# Mutations in an antibody Fv modelled against a bacterial nucleotidyltransferase

Target nucleotidyltransferase: MKKTDLYLAIDKLEQAFARLKEALPKVKDDLDRDGVIQRFEFTVELFWKTLKIILAYQGIECASPRRCIKEAFRAGLIDDDEIVLDMLEDRNRSSHIYDESTAEEIFMRITKVYCSVLEKLITKIKKRAL

Starting Fv: VH: EVQLVQSGAEVKKPGESLKISCKGSGYTSTYGFFGWVRQMPGKGLEWMGLINIELSFIEYSPSFQGQVTISADKSITTAYLQWSSLKASDTAMYYCARGDIEYRGTIASWGQGTLVTVSS VL: DIVMTQTPLSSPVTLGQPASISCRSSQSLLFSRNIYMLSWLQQRPGQPPRLLIYEASNRASGVPDRFSGSGAGTDFTLKISRVEAEDVGVYYCMQDYGNLNTFGGGTKVEIK

The site lay on target helices and combined a hydrophobic patch around L24 and C115, an acidic edge at E82 and D86, and a largely charged stretch from E105 to K120. In the starting model, the heavy chain covered the hydrophobic patch, and both chains reached the acidic edge and target K112. Numbering is sequential along each chain and follows no antibody scheme. All structures, and all gains, losses and neutral effects, were computed estimates rather than measurements.

## The light-chain loops and CDR-H3

The predicted effect of light-chain F31Y/N99Y on affinity was beneficial. In CDR-L1, Y31 kept the phenylalanine's contacts with target D86 and R109, and its hydroxyl added a hydrogen bond to Y114. In CDR-L3, Y99 gave up the asparagine's hydrogen bond to target T111 but lay against F107 as well as M108, a nonpolar surface suited to a ring. Heavy-chain G32 also gained a backbone hydrogen bond to target S116. Either mutation may have accounted for the gain, and both were carried forward.

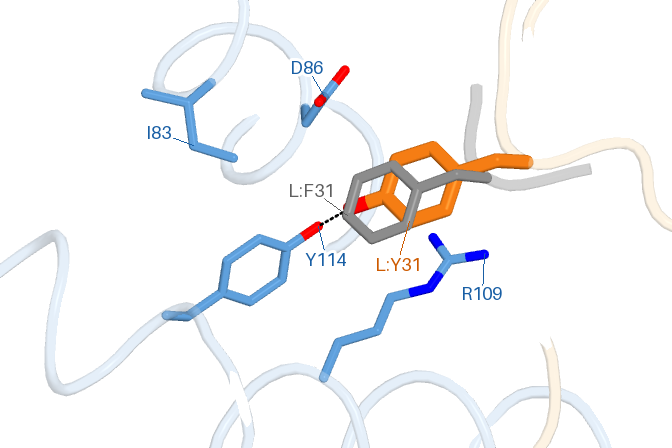
Light-chain F31Y beside target D86, R109 and Y114, with the old side chain gray, the new one orange and target residues blue. These views use one predicted model apiece and draw its polar contacts as dashes; the description keeps to bonds found in a majority of the models.

Versus the best design so far, heavy-chain I101V/E102S was predicted to bind about equally well. In CDR-H3, valine preserved the contacts with target S116 and V117 and also met V113. Serine lost the glutamate's salt bridge to target K120, which suggested that this ion pair contributed little. Neither mutation was kept.

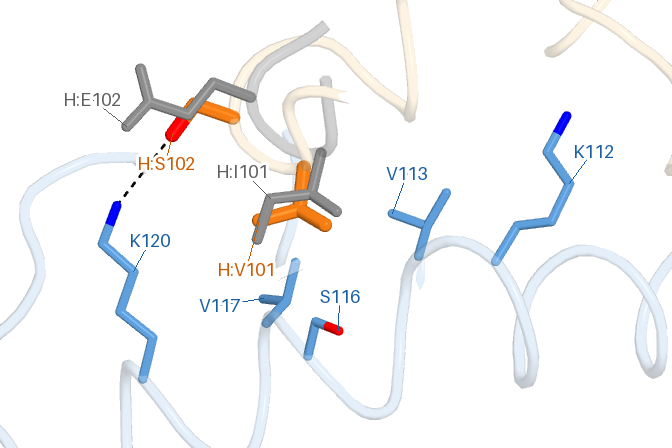
Heavy-chain I101V/E102S with target V113, S116, V117 and K120.

## The hydrophobic patch and the surroundings of target K112

For modelled binding, heavy-chain L55F/G99L was strongly detrimental. In CDR-H2, F55 retained the leucine's contacts with target L24 and C115 but not those with K21 and T111. In CDR-H3, L99 pressed against target K112, where glycine had made no steady contact. Hydrogen bonds from light-chain N101 to K112 and from heavy-chain N52 to the target T111 backbone disappeared, so the added bulk may have crowded this polar cluster. The design was discarded.

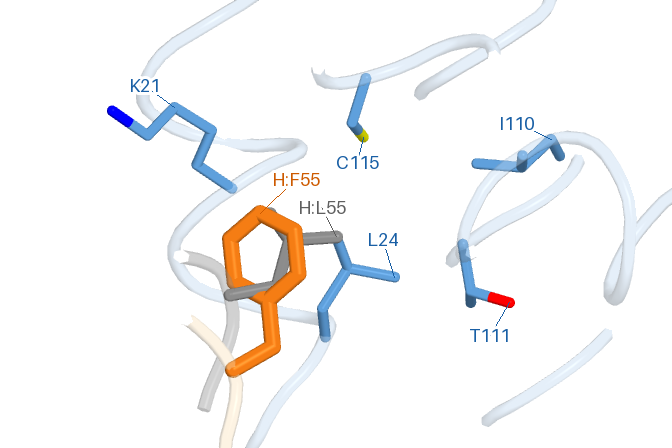
Heavy-chain L55F with target K21, L24, T111 and C115.

In the presence of heavy-chain L55F/I101V and light-chain G98S, computed binding appeared diminished. Heavy-chain F55 exchanged target T111 for F17 and S116, while V101 touched V113 and S116 but fell short of V117. Light-chain S98 made a backbone hydrogen bond to target K112, which glycine had only grazed. The bond from heavy-chain G32 to target S116 was lost. These mixed changes did not clearly explain the decline, and none was retained.

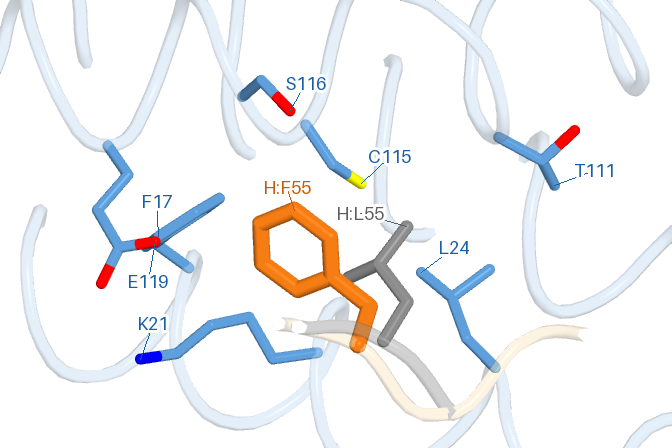
Heavy-chain L55F among target F17, K21, L24, C115 and S116.

When heavy-chain N52D/G105R and light-chain Y97F were introduced, the predicted verdict was severe impairment. The Fv could not be placed reliably, so its new contacts were unknown. Previously, heavy-chain N52 had bonded to the target T111 backbone, heavy-chain G105 had brushed V113, and light-chain Y97 had hydrogen-bonded to E105. Removing hydrogen-bond donors or replacing glycine with a long, charged side chain could each have been responsible. The design was dropped.

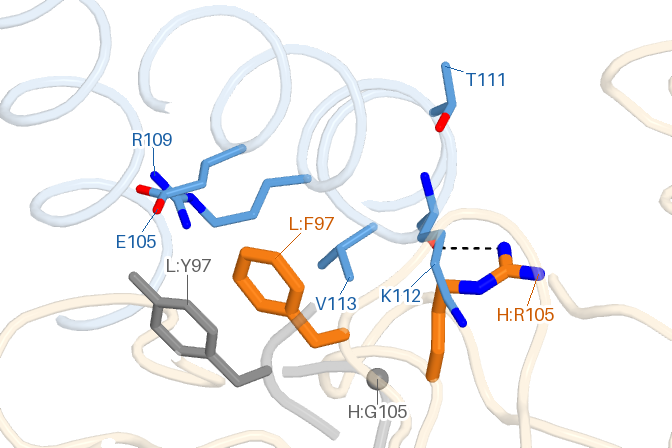
Light-chain Y97F and heavy-chain G105R with target E105, R109, K112 and V113.

The expected effect of heavy-chain G32Y/F33Y/L50D on affinity was strongly detrimental, and no dependable arrangement of the complex emerged. Before mutation, heavy-chain F33 and L50 had rested against target K112, and the G32 backbone had bonded to S116. Aspartate can pair with lysine, but it may have been a poor substitute for nonpolar packing here, and the tyrosines may have overfilled the space around CDR-H1. The best design so far was unchanged.

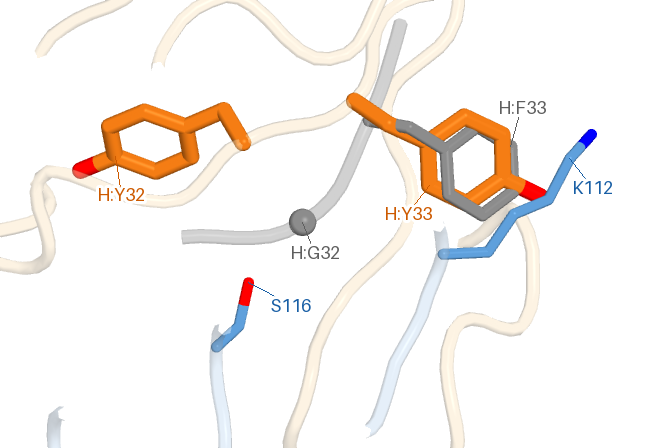
Heavy-chain G32Y/F33Y near target K112 and S116.

Compared with the best design so far, heavy-chain L55F/A108I with light-chain G98S was computed to bind about as well. Heavy-chain F55 left target T111 but added F17, S116 and E119 to the leucine's other contacts, whereas heavy-chain position 108 made no steady contact as either residue. Light-chain S98 again bonded to target K112 through its backbone, and heavy-chain G32 again lost its bond to S116. The broader coverage brought no net gain, and the mutations were set aside.

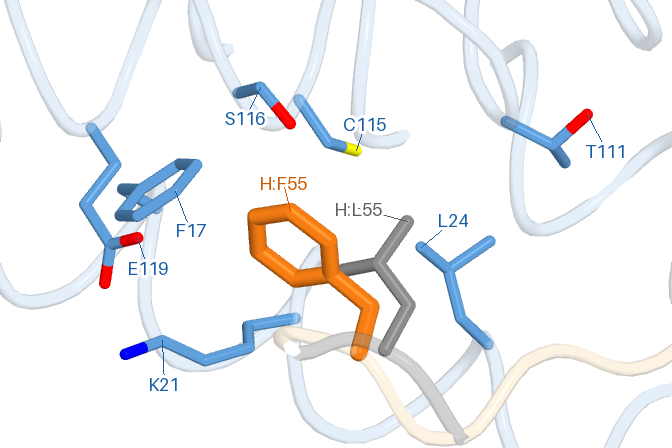
Heavy-chain L55F with target F17, L24, C115, S116 and E119.

## CDR-H1, CDR-H3 and the target surface from R109 to K120

For predicted binding, heavy-chain Y31D/L55F/Y103R was beneficial. In CDR-H1, Y31 had lain across target S116, E119 and K120, and the aspartate instead formed a salt bridge with K120, which lost its pairing with heavy-chain E102. Heavy-chain F55 spread over target F17, K21, L24, C115, S116 and E119, plausibly filling the patch more fully than leucine. Heavy-chain position 103 had no steady contact before or after, although arginine might have offered longer-range attraction to acidic target residues. Similar F55 packing had appeared in a neutral design, so the ring alone could not be credited. All three mutations were carried forward.

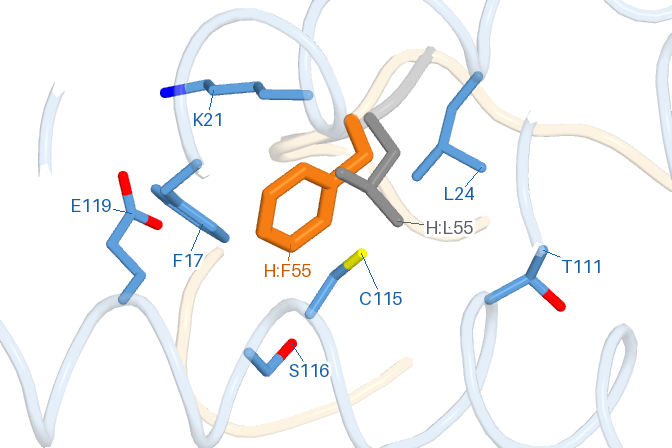
Heavy-chain L55F shown against target F17, K21, L24, C115, S116 and E119.

With heavy-chain T30D/G99L and light-chain G98S present, modelled binding appeared diminished. Heavy-chain D30 lost the threonine's glancing contacts with target S116, E119 and K120, and light-chain S98 made its backbone bond to K112. Heavy-chain L99 again met target K112, while heavy-chain L50 lost contact with that lysine and N52 lost its bond to T111. The new leucine seemed to displace existing interactions, and the design was not kept.

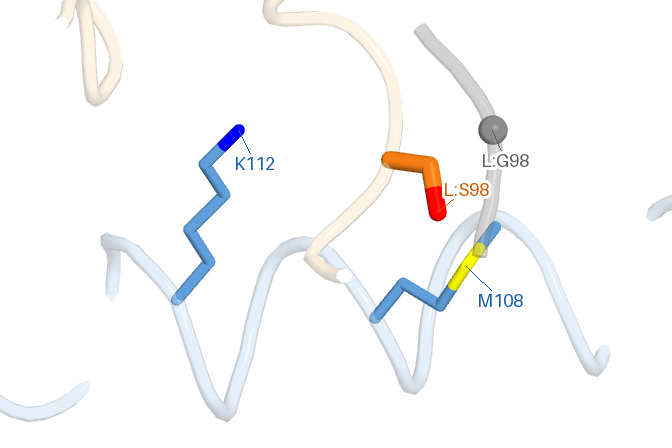
Light-chain G98S beside target M108 and K112.

On introduction of heavy-chain F33W/G105Y and light-chain Y31N, the computed verdict was a large impairment. Heavy-chain W33 stayed against target K112, and Y105 extended over M108, R109 and V113, far beyond the reach of glycine. Light-chain N31 only skimmed target E105 and R109, losing the tyrosine's packing and its hydrogen bonds to R109 and Y114. Light-chain S32 found new partners in target R93 and E105, suggesting that the loop had shifted, perhaps because one ring was removed and another inserted nearby. The mutations were discarded.

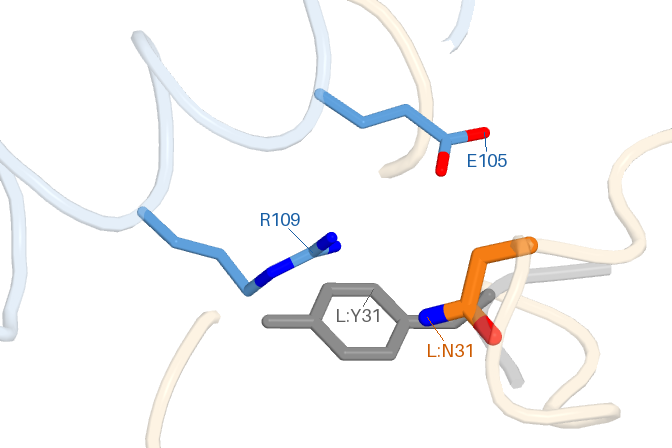
Light-chain Y31N near target E105 and R109, with the old binder superimposed on the new pose.

Essentially no effect on affinity was expected from heavy-chain I101V/A108I. The smaller valine kept target V113 and S116 but released V117 and K120, and heavy-chain position 108 still had no steady partner. Heavy-chain E102 regained its salt bridge to target K120, possibly offsetting the reduced packing. The best design so far stood.

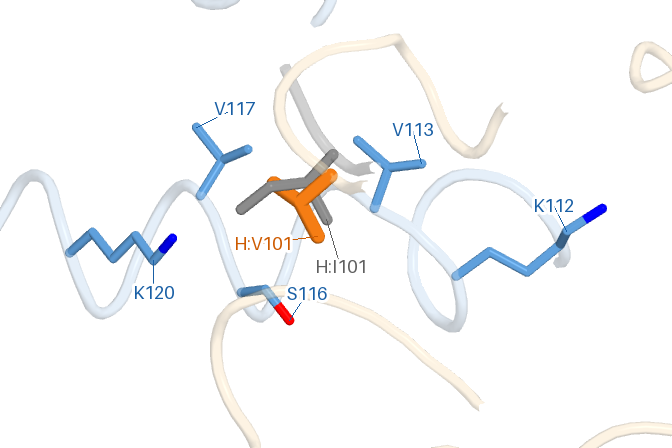
Heavy-chain I101V with target V113, S116, V117 and K120.

Against the best design so far, heavy-chain L50F/G105I with light-chain Y31A was predicted to bind far worse. The complex was too uncertain for new contacts to be assigned. Alanine removed the light-chain side chain that had engaged target D86, R109 and Y114, while the heavy-chain mutations enlarged residues next to target K112 and V113. Lost packing and crowding were both plausible causes, and the design was dropped.

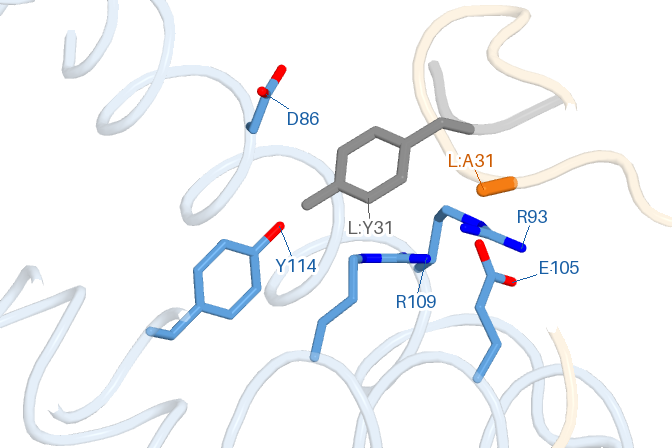
Light-chain Y31A with target D86, R109 and Y114.

For computed binding, heavy-chain G99L/I101V was detrimental. V101 kept target S116 and V117 but lost V113 and K120. L99 once more gained contact with target K112 as heavy-chain L50 lost it, and the bond from heavy-chain N52 to target T111 broke. Because I101V had been tolerated in two neutral designs, leucine was the likelier cause, although it was never tested alone. Neither mutation was retained.

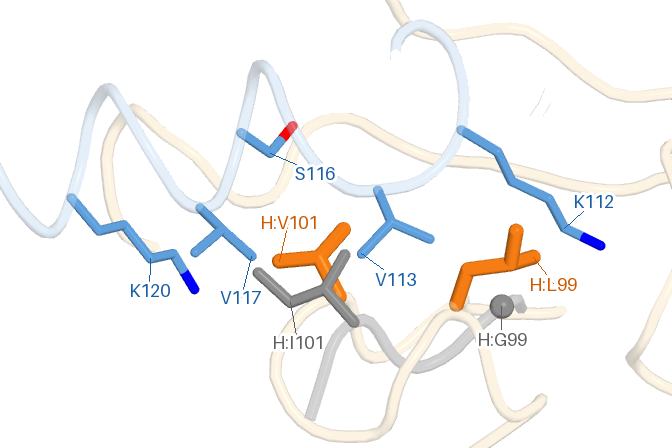
Heavy-chain G99L/I101V with target K112, V113, S116, V117 and K120.

## The surface near target F107 and the acidic edge

In the presence of heavy-chain D31W/F57Y and light-chain Y97L, predicted binding appeared largely unaffected. In CDR-H2, Y57 preserved the ring contacts with target F107 and T111. Heavy-chain W31 had no steady contact, but heavy-chain S29 and E102 engaged target K120, perhaps compensating for the aspartate's lost salt bridge. Light-chain L97 gave up the hydrogen bond to target E105 and made only faint contact with E105 and R109. The design was not adopted.

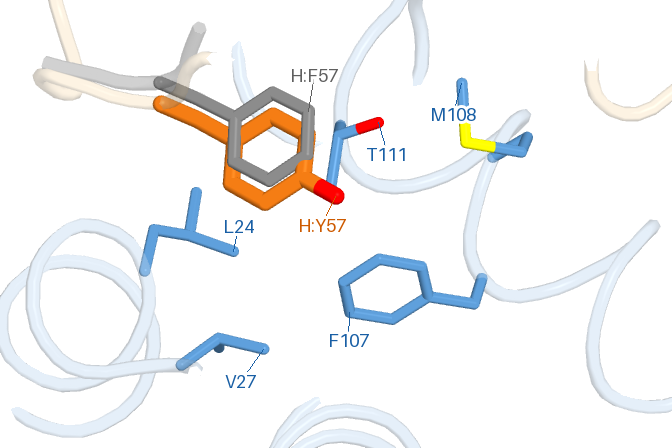
Heavy-chain F57Y beside target L24, F107, M108 and T111.

When heavy-chain F57N/R104N and light-chain R33H were introduced, the modelled verdict was severe impairment. Heavy-chain N57 kept target T111 but lost F107. Heavy-chain N104 merely grazed target I83 and V113, where arginine had formed salt bridges with E82 and D86. Light-chain H33 replaced a salt bridge to target D86 with hydrogen bonds to E82 and D86. Less positive charge facing the acidic edge, the missing ring, or both probably outweighed new contacts made by heavy-chain E59. The mutations were discarded.

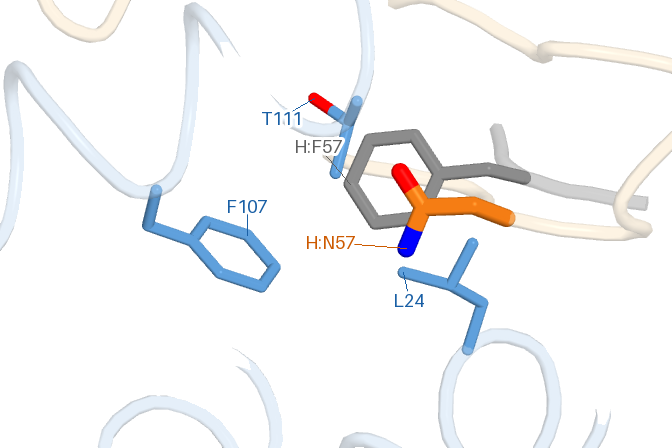
Heavy-chain F57N with target L24, F107 and T111.

## The whole interface

The best design overall combined light-chain F31Y/N99Y with heavy-chain Y31D/L55F/Y103R. It was predicted to bind far better than the starting Fv, and its interface was modelled with confidence.

Final Fv: VH: EVQLVQSGAEVKKPGESLKISCKGSGYTSTDGFFGWVRQMPGKGLEWMGLINIEFSFIEYSPSFQGQVTISADKSITTAYLQWSSLKASDTAMYYCARGDIERRGTIASWGQGTLVTVSS VL: DIVMTQTPLSSPVTLGQPASISCRSSQSLLYSRNIYMLSWLQQRPGQPPRLLIYEASNRASGVPDRFSGSGAGTDFTLKISRVEAEDVGVYYCMQDYGYLNTFGGGTKVEIK

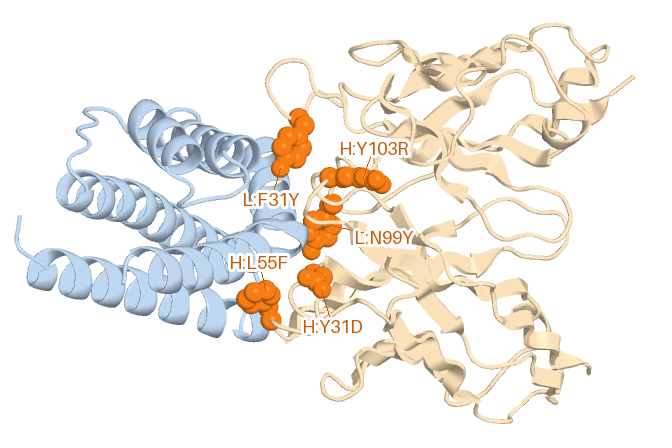
The whole final complex, with the target pale blue, the binder pale orange and side chains that differ from the start as orange spheres.

The predictions favored aromatic residues on the target's nonpolar surfaces: heavy-chain F55 over F17, L24 and C115, phenylalanine or tyrosine at heavy-chain 57 against F107, and light-chain Y99 against F107 and M108. They also favored light-chain Y31 beside target R109 and Y114, and arginines at heavy-chain 104 and light-chain 33 facing the acidic edge. Heavy-chain D31 complemented target K120 but appeared replaceable, as did light-chain Y97, and heavy-chain 101 tolerated valine in some combinations. Since mutations were always made in groups, these preferences remained inferences.

Around target T111, K112 and V113, the predictions favored preserving the existing fit, with nonpolar heavy-chain F33 and L50, hydrogen-bonding heavy-chain N52 and light-chain N101, and glycine at heavy-chain 99 and 105. Added bulk there was the clearest thing to avoid, as every design that enlarged either glycine was predicted to bind worse.